The target was a bacterial DUF5615 domain-containing protein.

Target sequence: MIIADENIDHSLILSIRNLGIEVYSVYESNRGIRDETVIESSRNPPRVILTEDKDFGEWVFAHNVKGISVLFLRYHFKETEAMREVLINLLTERLAELVGCFTTITIQKIRTRRID

Starting nanobody, numbered sequentially along the chain: EVQLVESGGGVVQPGGSLRLSCAASGFTFSEYAMEWVRQAPGKGPEWVSSIEGDTDLILYADSVKGRFTISRDNSKNTLYLQMNSLRPEDTALYYCARQPQTDPKTGEYSPEYSSQGTLVTVSS

Predicted complex (target, then binder):
């Protein structure tokens, strides 16, 4: 299960759902909620947080928020199709490996770090 | 061969400053995120700070925010940690690390590497 931050491109959300993965979209359901609320919404049921907001890095590493999973996308708008391909391949093959990790994704690199 | 060699540790009084350096070789430094980690006597590793290769994302642990500054010079393949307003609880073995990463097109994995560490002791 995934919770997508309100800034995530809707076409990416649709592509993820086409894989059969449930996505709770903040944009669709609860616009304007704060990062703290997104974090708490990712706990029950457990969801991987999909975000482009670097402030989630501060929550995890600077504020020591634990027990969450973060997928942090960094790309330019012209790279959206390339990012879609990377993201779909990652979620298809390795979704379970993202649990409990802070994962940074660009079209060139995937970096994963355990949060605990 | 990946190598990370740190320097700059030592003994300093509370309120003092030290600057740590980490010289990197054996890989394309600018392509990797780098971090500082510390380990106090009898405790597990504690992440201190990280910096991306392009320097647009810098993160600090709350315990050091406002006192420590991470930086890098990609032309010199060197990572730095400026430590100001040092406290006795900052006493630890400090080491730098290269974060692991995967190339999404080839699947090539680049593992984490860590330096040996340099001791920082803050005491009167």
């Amino acid at each position: 299960m995934i919770i997508a931050d309100e800034n995530i491109d809707h076409s990416l959300i649709l592509s993820i759902r086409n894989l059969g993965i449930e996505v709770y979209s903040v944009y669709e359901s609860n616009r304007g909620i704060r990062d703290e609320t997104v974090i708490e919404s990712s706990r029950n049921p457990p969801r991987v947080i999909l975000t482009e907001d670097k402030d989630f890095g501060e929550w995890v590493f600077a504020h020591n928020v634990k027990g969450i999973s973060v997928l942090f996308l960094r790309y330019h708008f012209k790279e959206t199709e390339a990012m879609r391909e990377v993201l779909i391949n990652l979620l298809t093959e390795r979704l379970a490996e993202l649990v409990g990790c802070f994962t940074t994704i660009t079209i060139q690199k995937i970096r994963t770090r355990r949060i605990d | 061969e990946v190598q990370l060699v740190e320097s700059g540790g030592g003994v300093v009084q509370p309120g003092g400053s030290l600057r740590l350096s980490c010289a990197a070789s054996g890989f394309t430094f600018s392509e990797y995120a780098m971090e500082w980690v510390r380990q106090a006597p009898g405790k597990g590793p504690e992440w201190v700070s990280s910096i991306e290769g392009d320097t647009d994302l810098i993160l600090y642990a709350d315990s050091v925010k406002g006192r420590f500054t991470i930086s890098r010079d990609n032309s010199k393949n060197t990572l730095y940690l400026q430590m100001n307003s040092l406290r006795p609880e900052d006493t630890a073995l400090y080491y730098c690390a290269r974060q692991p990463q995967t190339d999404p097109k080839t699947g090539e994995y680049s593992p984490e590497y860590s330096s040996q560490g340099t001791l920082v002791t803050v005491s009167s």

All structures and binding outcomes were computed, and none was measured.

## Variant 1

The P104->V variant, modelled in complex with the target, was seemingly a stronger binder than the starting design, which had no reliable placement on the target. Binder V104 nestled against target V86 and I107 through I110, forming a backbone hydrogen bond with Q108. Valine offers a branched hydrophobic side chain and the backbone NH that proline lacks, and either may have helped. This variant became the running best.

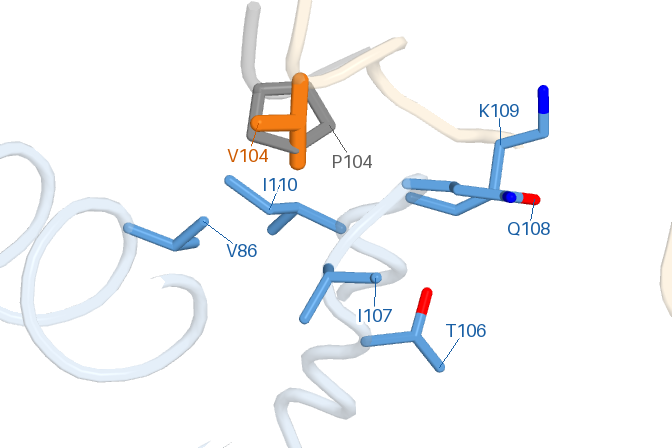
P104->V, with the old side chain gray, the new one orange, and target V86 and T106 through I110 blue. Here and below, any dashes link polar atoms that lie close in one sampled model; the text goes by what most predictions agree on, which may be fewer bonds.

## Variant 2

Scoring D56->Q with L57->W suggested better predicted binding. Binder position 56 gave up a salt bridge to target R74 and only grazed the surface. Tryptophan kept leucine's contacts with target K54 and F72 and added R74 and F102. Its broad ring plausibly outweighed the lost bridge, although the replacements were not separated here. Both were carried forward.

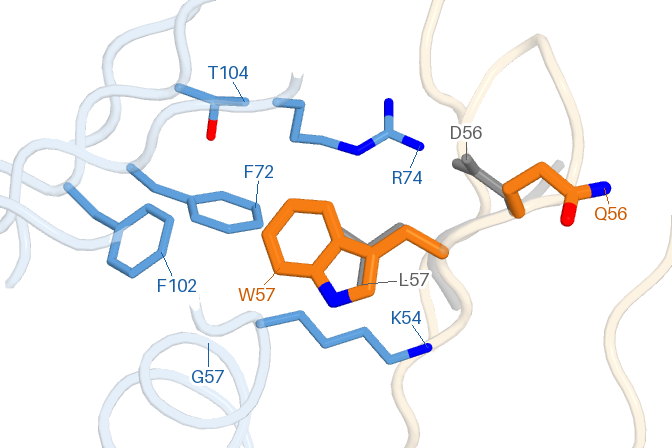
D56->Q and L57->W, with target K54, F72, R74 and F102.

## Variant 3

With D54->Y and T102->I, the binder was predicted to grip far worse than the running best. Tyrosine lost aspartate's salt bridge to target R74, and binder W57 left target F102, while isoleucine preserved the backbone hydrogen bond with target I110. The missing charge was a likely cause, but either replacement could have contributed.

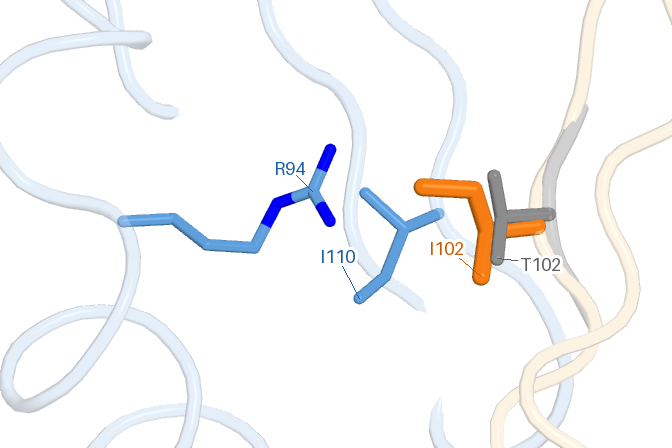
T102->I, with target R94 and I110.

## Variant 4

The modelled D103->H variant appeared to be a weaker binder. Both residues only brushed target Q108, so the contacts did not explain the decline.

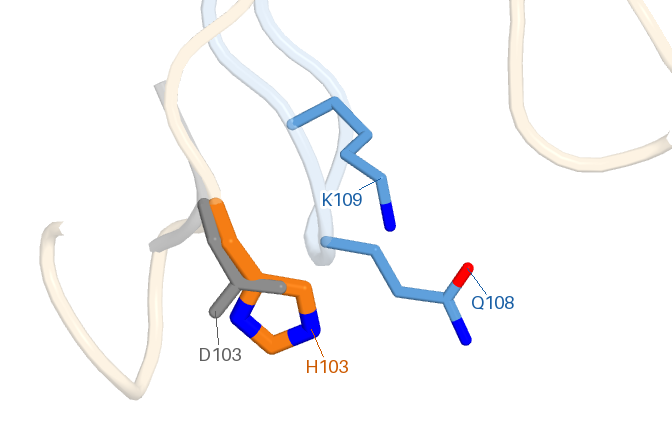
D103->H, with target Q108 and K109.

## Variant 5

Evaluating E35->Y with W57->E pointed to poorer predicted binding. Tyrosine lay against target R113 where glutamate had formed a salt bridge. Binder position 57 made the opposite trade, exchanging broad packing for a bridge to target R74. That bridge, and another gained between binder D54 and target R111, apparently could not repay the losses.

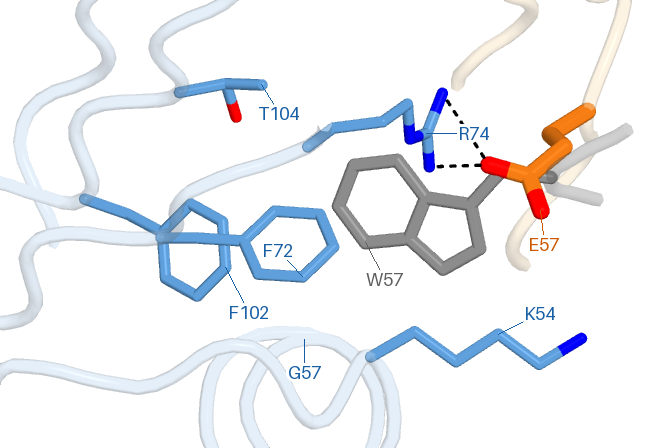
W57->E, with target K54, F72, R74 and F102.

## Variant 6

With D54->N, the binder was expected to hold the target far less well. The salt bridge to target R74 vanished, as did a backbone hydrogen bond from binder E31 to target R111. Asparagine is about the size of aspartate but neutral, which suggested that charge mattered here.

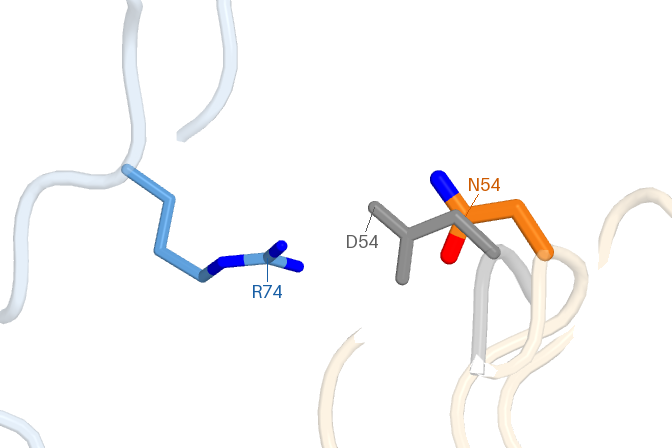
D54->N, with target R74.

## Variant 7

The variant combining E35->R and D54->P was modelled as a far weaker binder. Arginine put a positive charge beside target R113, formerly a salt-bridge partner, while proline lost the bridge to target R74 and scarcely reached R111. Repulsion and lost attraction probably acted together.

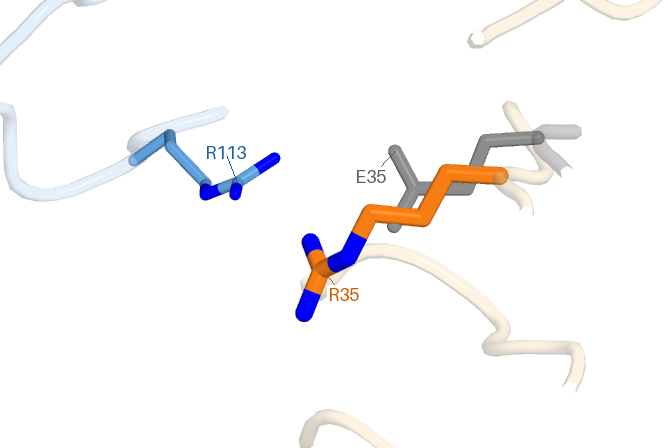
E35->R, with target R113.

## Variant 8

Scoring V104->Q suggested much poorer predicted binding. Glutamine touched the same target residues as valine and kept the backbone bond with Q108, so the contacts alone gave no explanation. A polar amide may have been ill suited to target V86, I107 and I110, all hydrophobic.

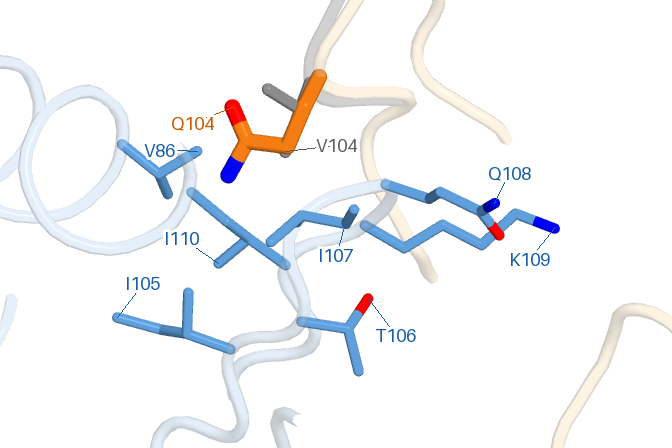
V104->Q, with target V86 and I105 through I110.

## Variant 9

With D54->E and W57->F, the predicted grip was far worse. Glutamate retained the charge yet lost the bridge to target R74, hinting that length also mattered. Phenylalanine no longer reached target F102, and binder L59 came away from target G57 and E58. The cost could not be divided between these two conservative replacements.

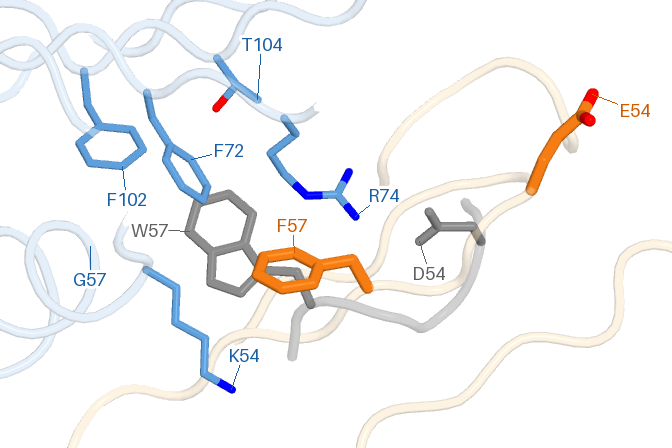
D54->E and W57->F, with target K54, F72, R74 and F102.

## Variant 10

The W57->S variant, modelled with the target, seemed a much weaker binder. Serine made no lasting contact where tryptophan had covered target K54, F72, R74 and F102. This single replacement supported the inference that the large ring supplied important packing.

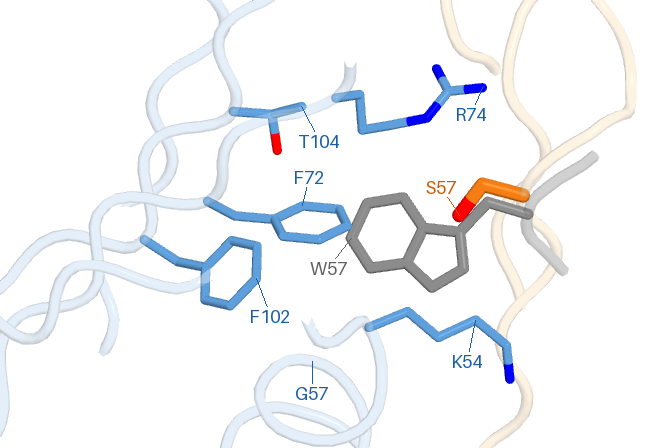
W57->S, with target K54, F72, R74 and F102.

## Variant 11

Assessing P100->E indicated better predicted binding. Proline had only skimmed target R111 and T112, whereas glutamate rested against both and hydrogen-bonded to the T112 backbone. Binder Q99 took over from E31 and Q101 in hydrogen bonding to target R111, and binder Q56 gained a backbone hydrogen bond to target K54. A flexible, acidic residue plausibly suited this basic neighbourhood. The variant became the running best.

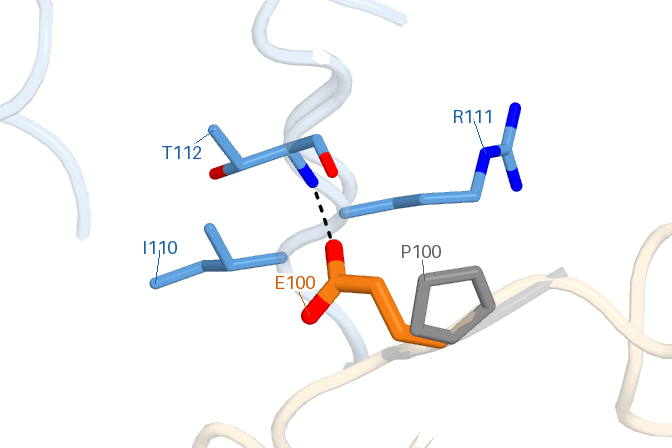
P100->E, with target I110, R111 and T112.

## Variant 12

With T102->Y, the binder was predicted to grip far worse than the new running best. Tyrosine kept the backbone bond with target I110 and added packing there, but binder E52 and W57 lost their packing against target R74. The bulky ring may have shifted the wider interface.

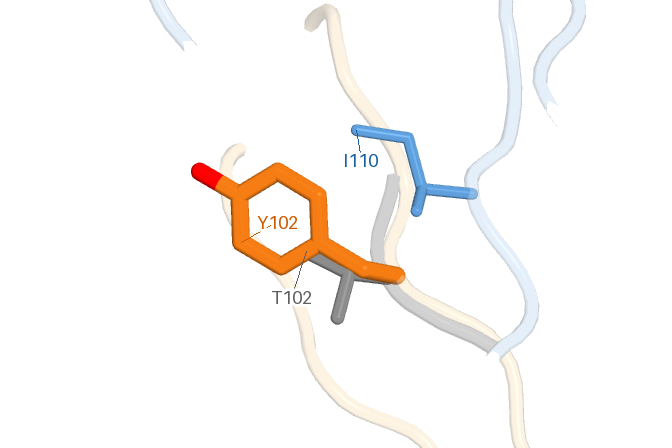
T102->Y, with target I110.

## Variant 13

The modelled E100->T variant looked a far weaker binder. Threonine, like the earlier proline, hardly met target R111 and T112, and the hydrogen bond to the T112 backbone disappeared. Glutamate's reach, and perhaps its charge, appeared important.

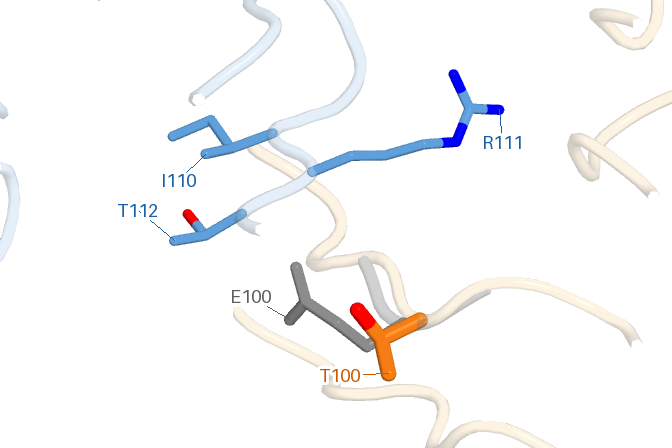
E100->T, with target I110, R111 and T112.

## Variant 14

Scoring E52->D with D54->N suggested much poorer predicted binding. Binder E52 had bridged target R74 and R111, but the shorter aspartate reached only R74. Asparagine again found no stable partner. Because D54->N had been damaging alone, the cost of E52->D remained uncertain.

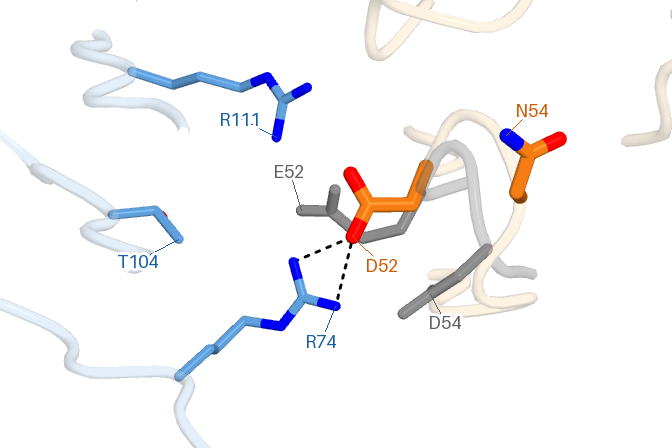
E52->D and D54->N, with target R74, T104 and R111.

## Variant 15

With T102->W, the computed grip was far worse. Tryptophan retained the backbone bond and added packing against target R94, I110 and T112, but binder E52, Q56 and Q99 each lost an interaction. As with tyrosine, extra local contact seemingly came at the expense of the fit elsewhere.

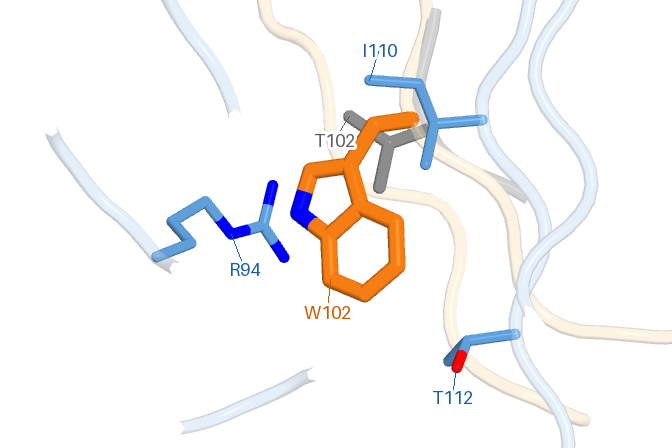
T102->W, with target R94, I110 and T112.

## Variant 16

The variant carrying T102->S and D103->E was modelled as a much weaker binder. Serine kept the backbone bond with target I110, and glutamate, unlike aspartate, formed a salt bridge with target K109. However, binder Q99 and E100 lost contact with target R111. Either replacement might have rearranged the loop.

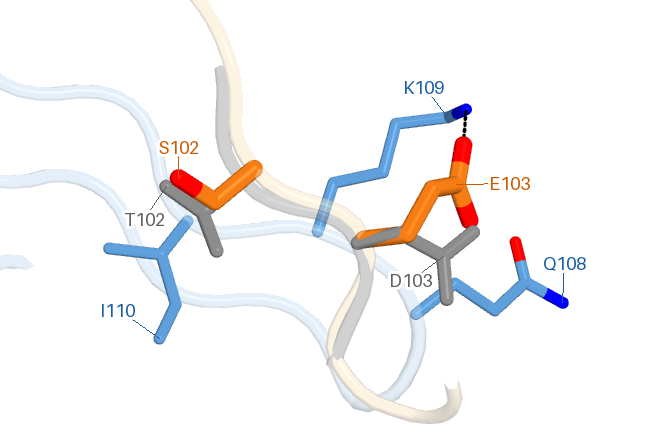
T102->S and D103->E, with target Q108, K109 and I110.

## Variant 17

Evaluating W57->R pointed to far poorer predicted binding. Arginine only grazed target K54, F72 and R74 and missed F102, while binder E52 lost its bridge to target R111. A positive side chain beside lysine and arginine probably added repulsion to the loss of aromatic packing.

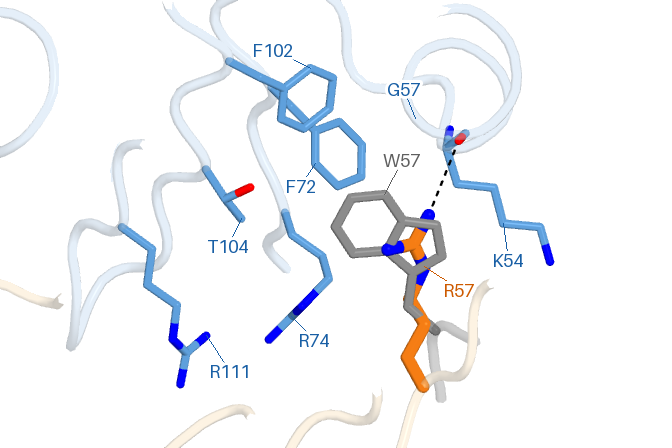
W57->R, with target K54, F72, R74, F102 and R111.

## Variant 18

With V104->Q, now alongside binder E100, the nanobody was predicted to grip worse. Glutamine kept valine's contacts and added a hydrogen bond to the target T106 backbone, while binder Q56 and Q99 lost hydrogen bonds. The largely hydrophobic site again seemed to prefer valine.

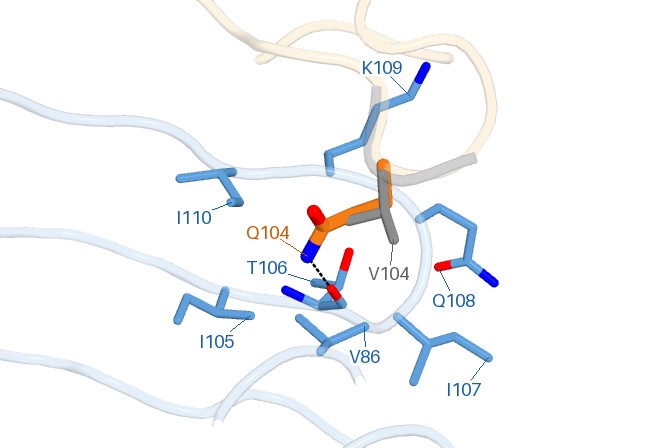
V104->Q, with target V86, T106, I107, Q108 and I110.

## Variant 19

The variant with D54->Q and Q99->W, modelled in complex, seemed about equal to the running best as a binder. Binder position 54 lost its bridge to target R74. Tryptophan gave up a hydrogen bond to target R111 but extended its packing to F61, F102 and R113. Since every other variant lacking binder D54 had fared far worse, tryptophan may have compensated, although it was never tested alone. Neither replacement was kept.

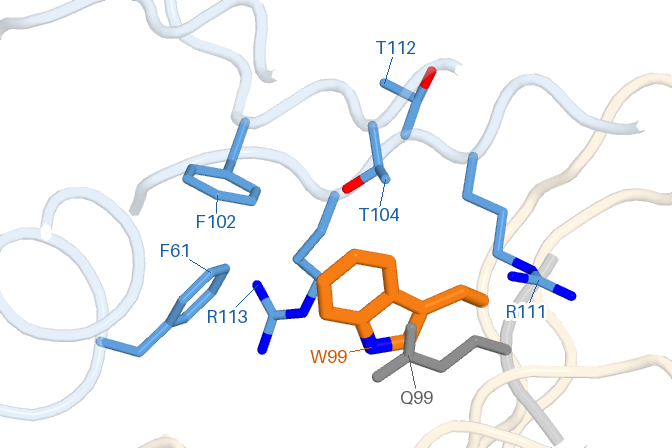
Q99->W, with target F61, F102, R111 and R113.

## What the predictions favored

The overall best design was variant 11, carrying P104->V, D56->Q, L57->W and P100->E. It had a confidently modelled interface and was predicted to bind far better than the start.

Final sequence: EVQLVESGGGVVQPGGSLRLSCAASGFTFSEYAMEWVRQAPGKGPEWVSSIEGDTQWILYADSVKGRFTISRDNSKNTLYLQMNSLRPEDTALYYCARQEQTDVKTGEYSPEYSSQGTLVTVSS

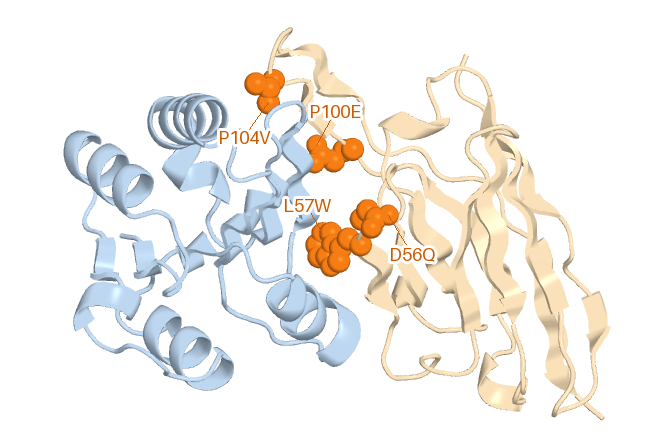
The final complex, with the target pale blue, the binder pale orange and side chains that differ from the start as orange spheres.

The predictions favored acidic side chains facing the target's arginines: binder E35 paired with R113, E52 with R74 and R111, and D54 with R74. The evidence was clearest for D54, where charge and probably length mattered. Glutamate was also preferred at binder position 100, within reach of the target T112 backbone.

For packing, the models favored tryptophan at binder position 57, over target F72 and F102, and compact, hydrophobic valine at position 104. Binder T102 and V104 also bonded to the target's backbone at I110 and Q108. Binder W47, L59, D62 and K65 contacted the target helix around F61, but were never varied.

The predictions argued against removing the charge of binder D54, placing positive residues beside the target's arginines, using small or charged residues at position 57, adding bulky rings at 102, or putting histidine at 103 or glutamine at 104. They generally favored preserving the existing salt bridges and packing over adding a contact at their expense.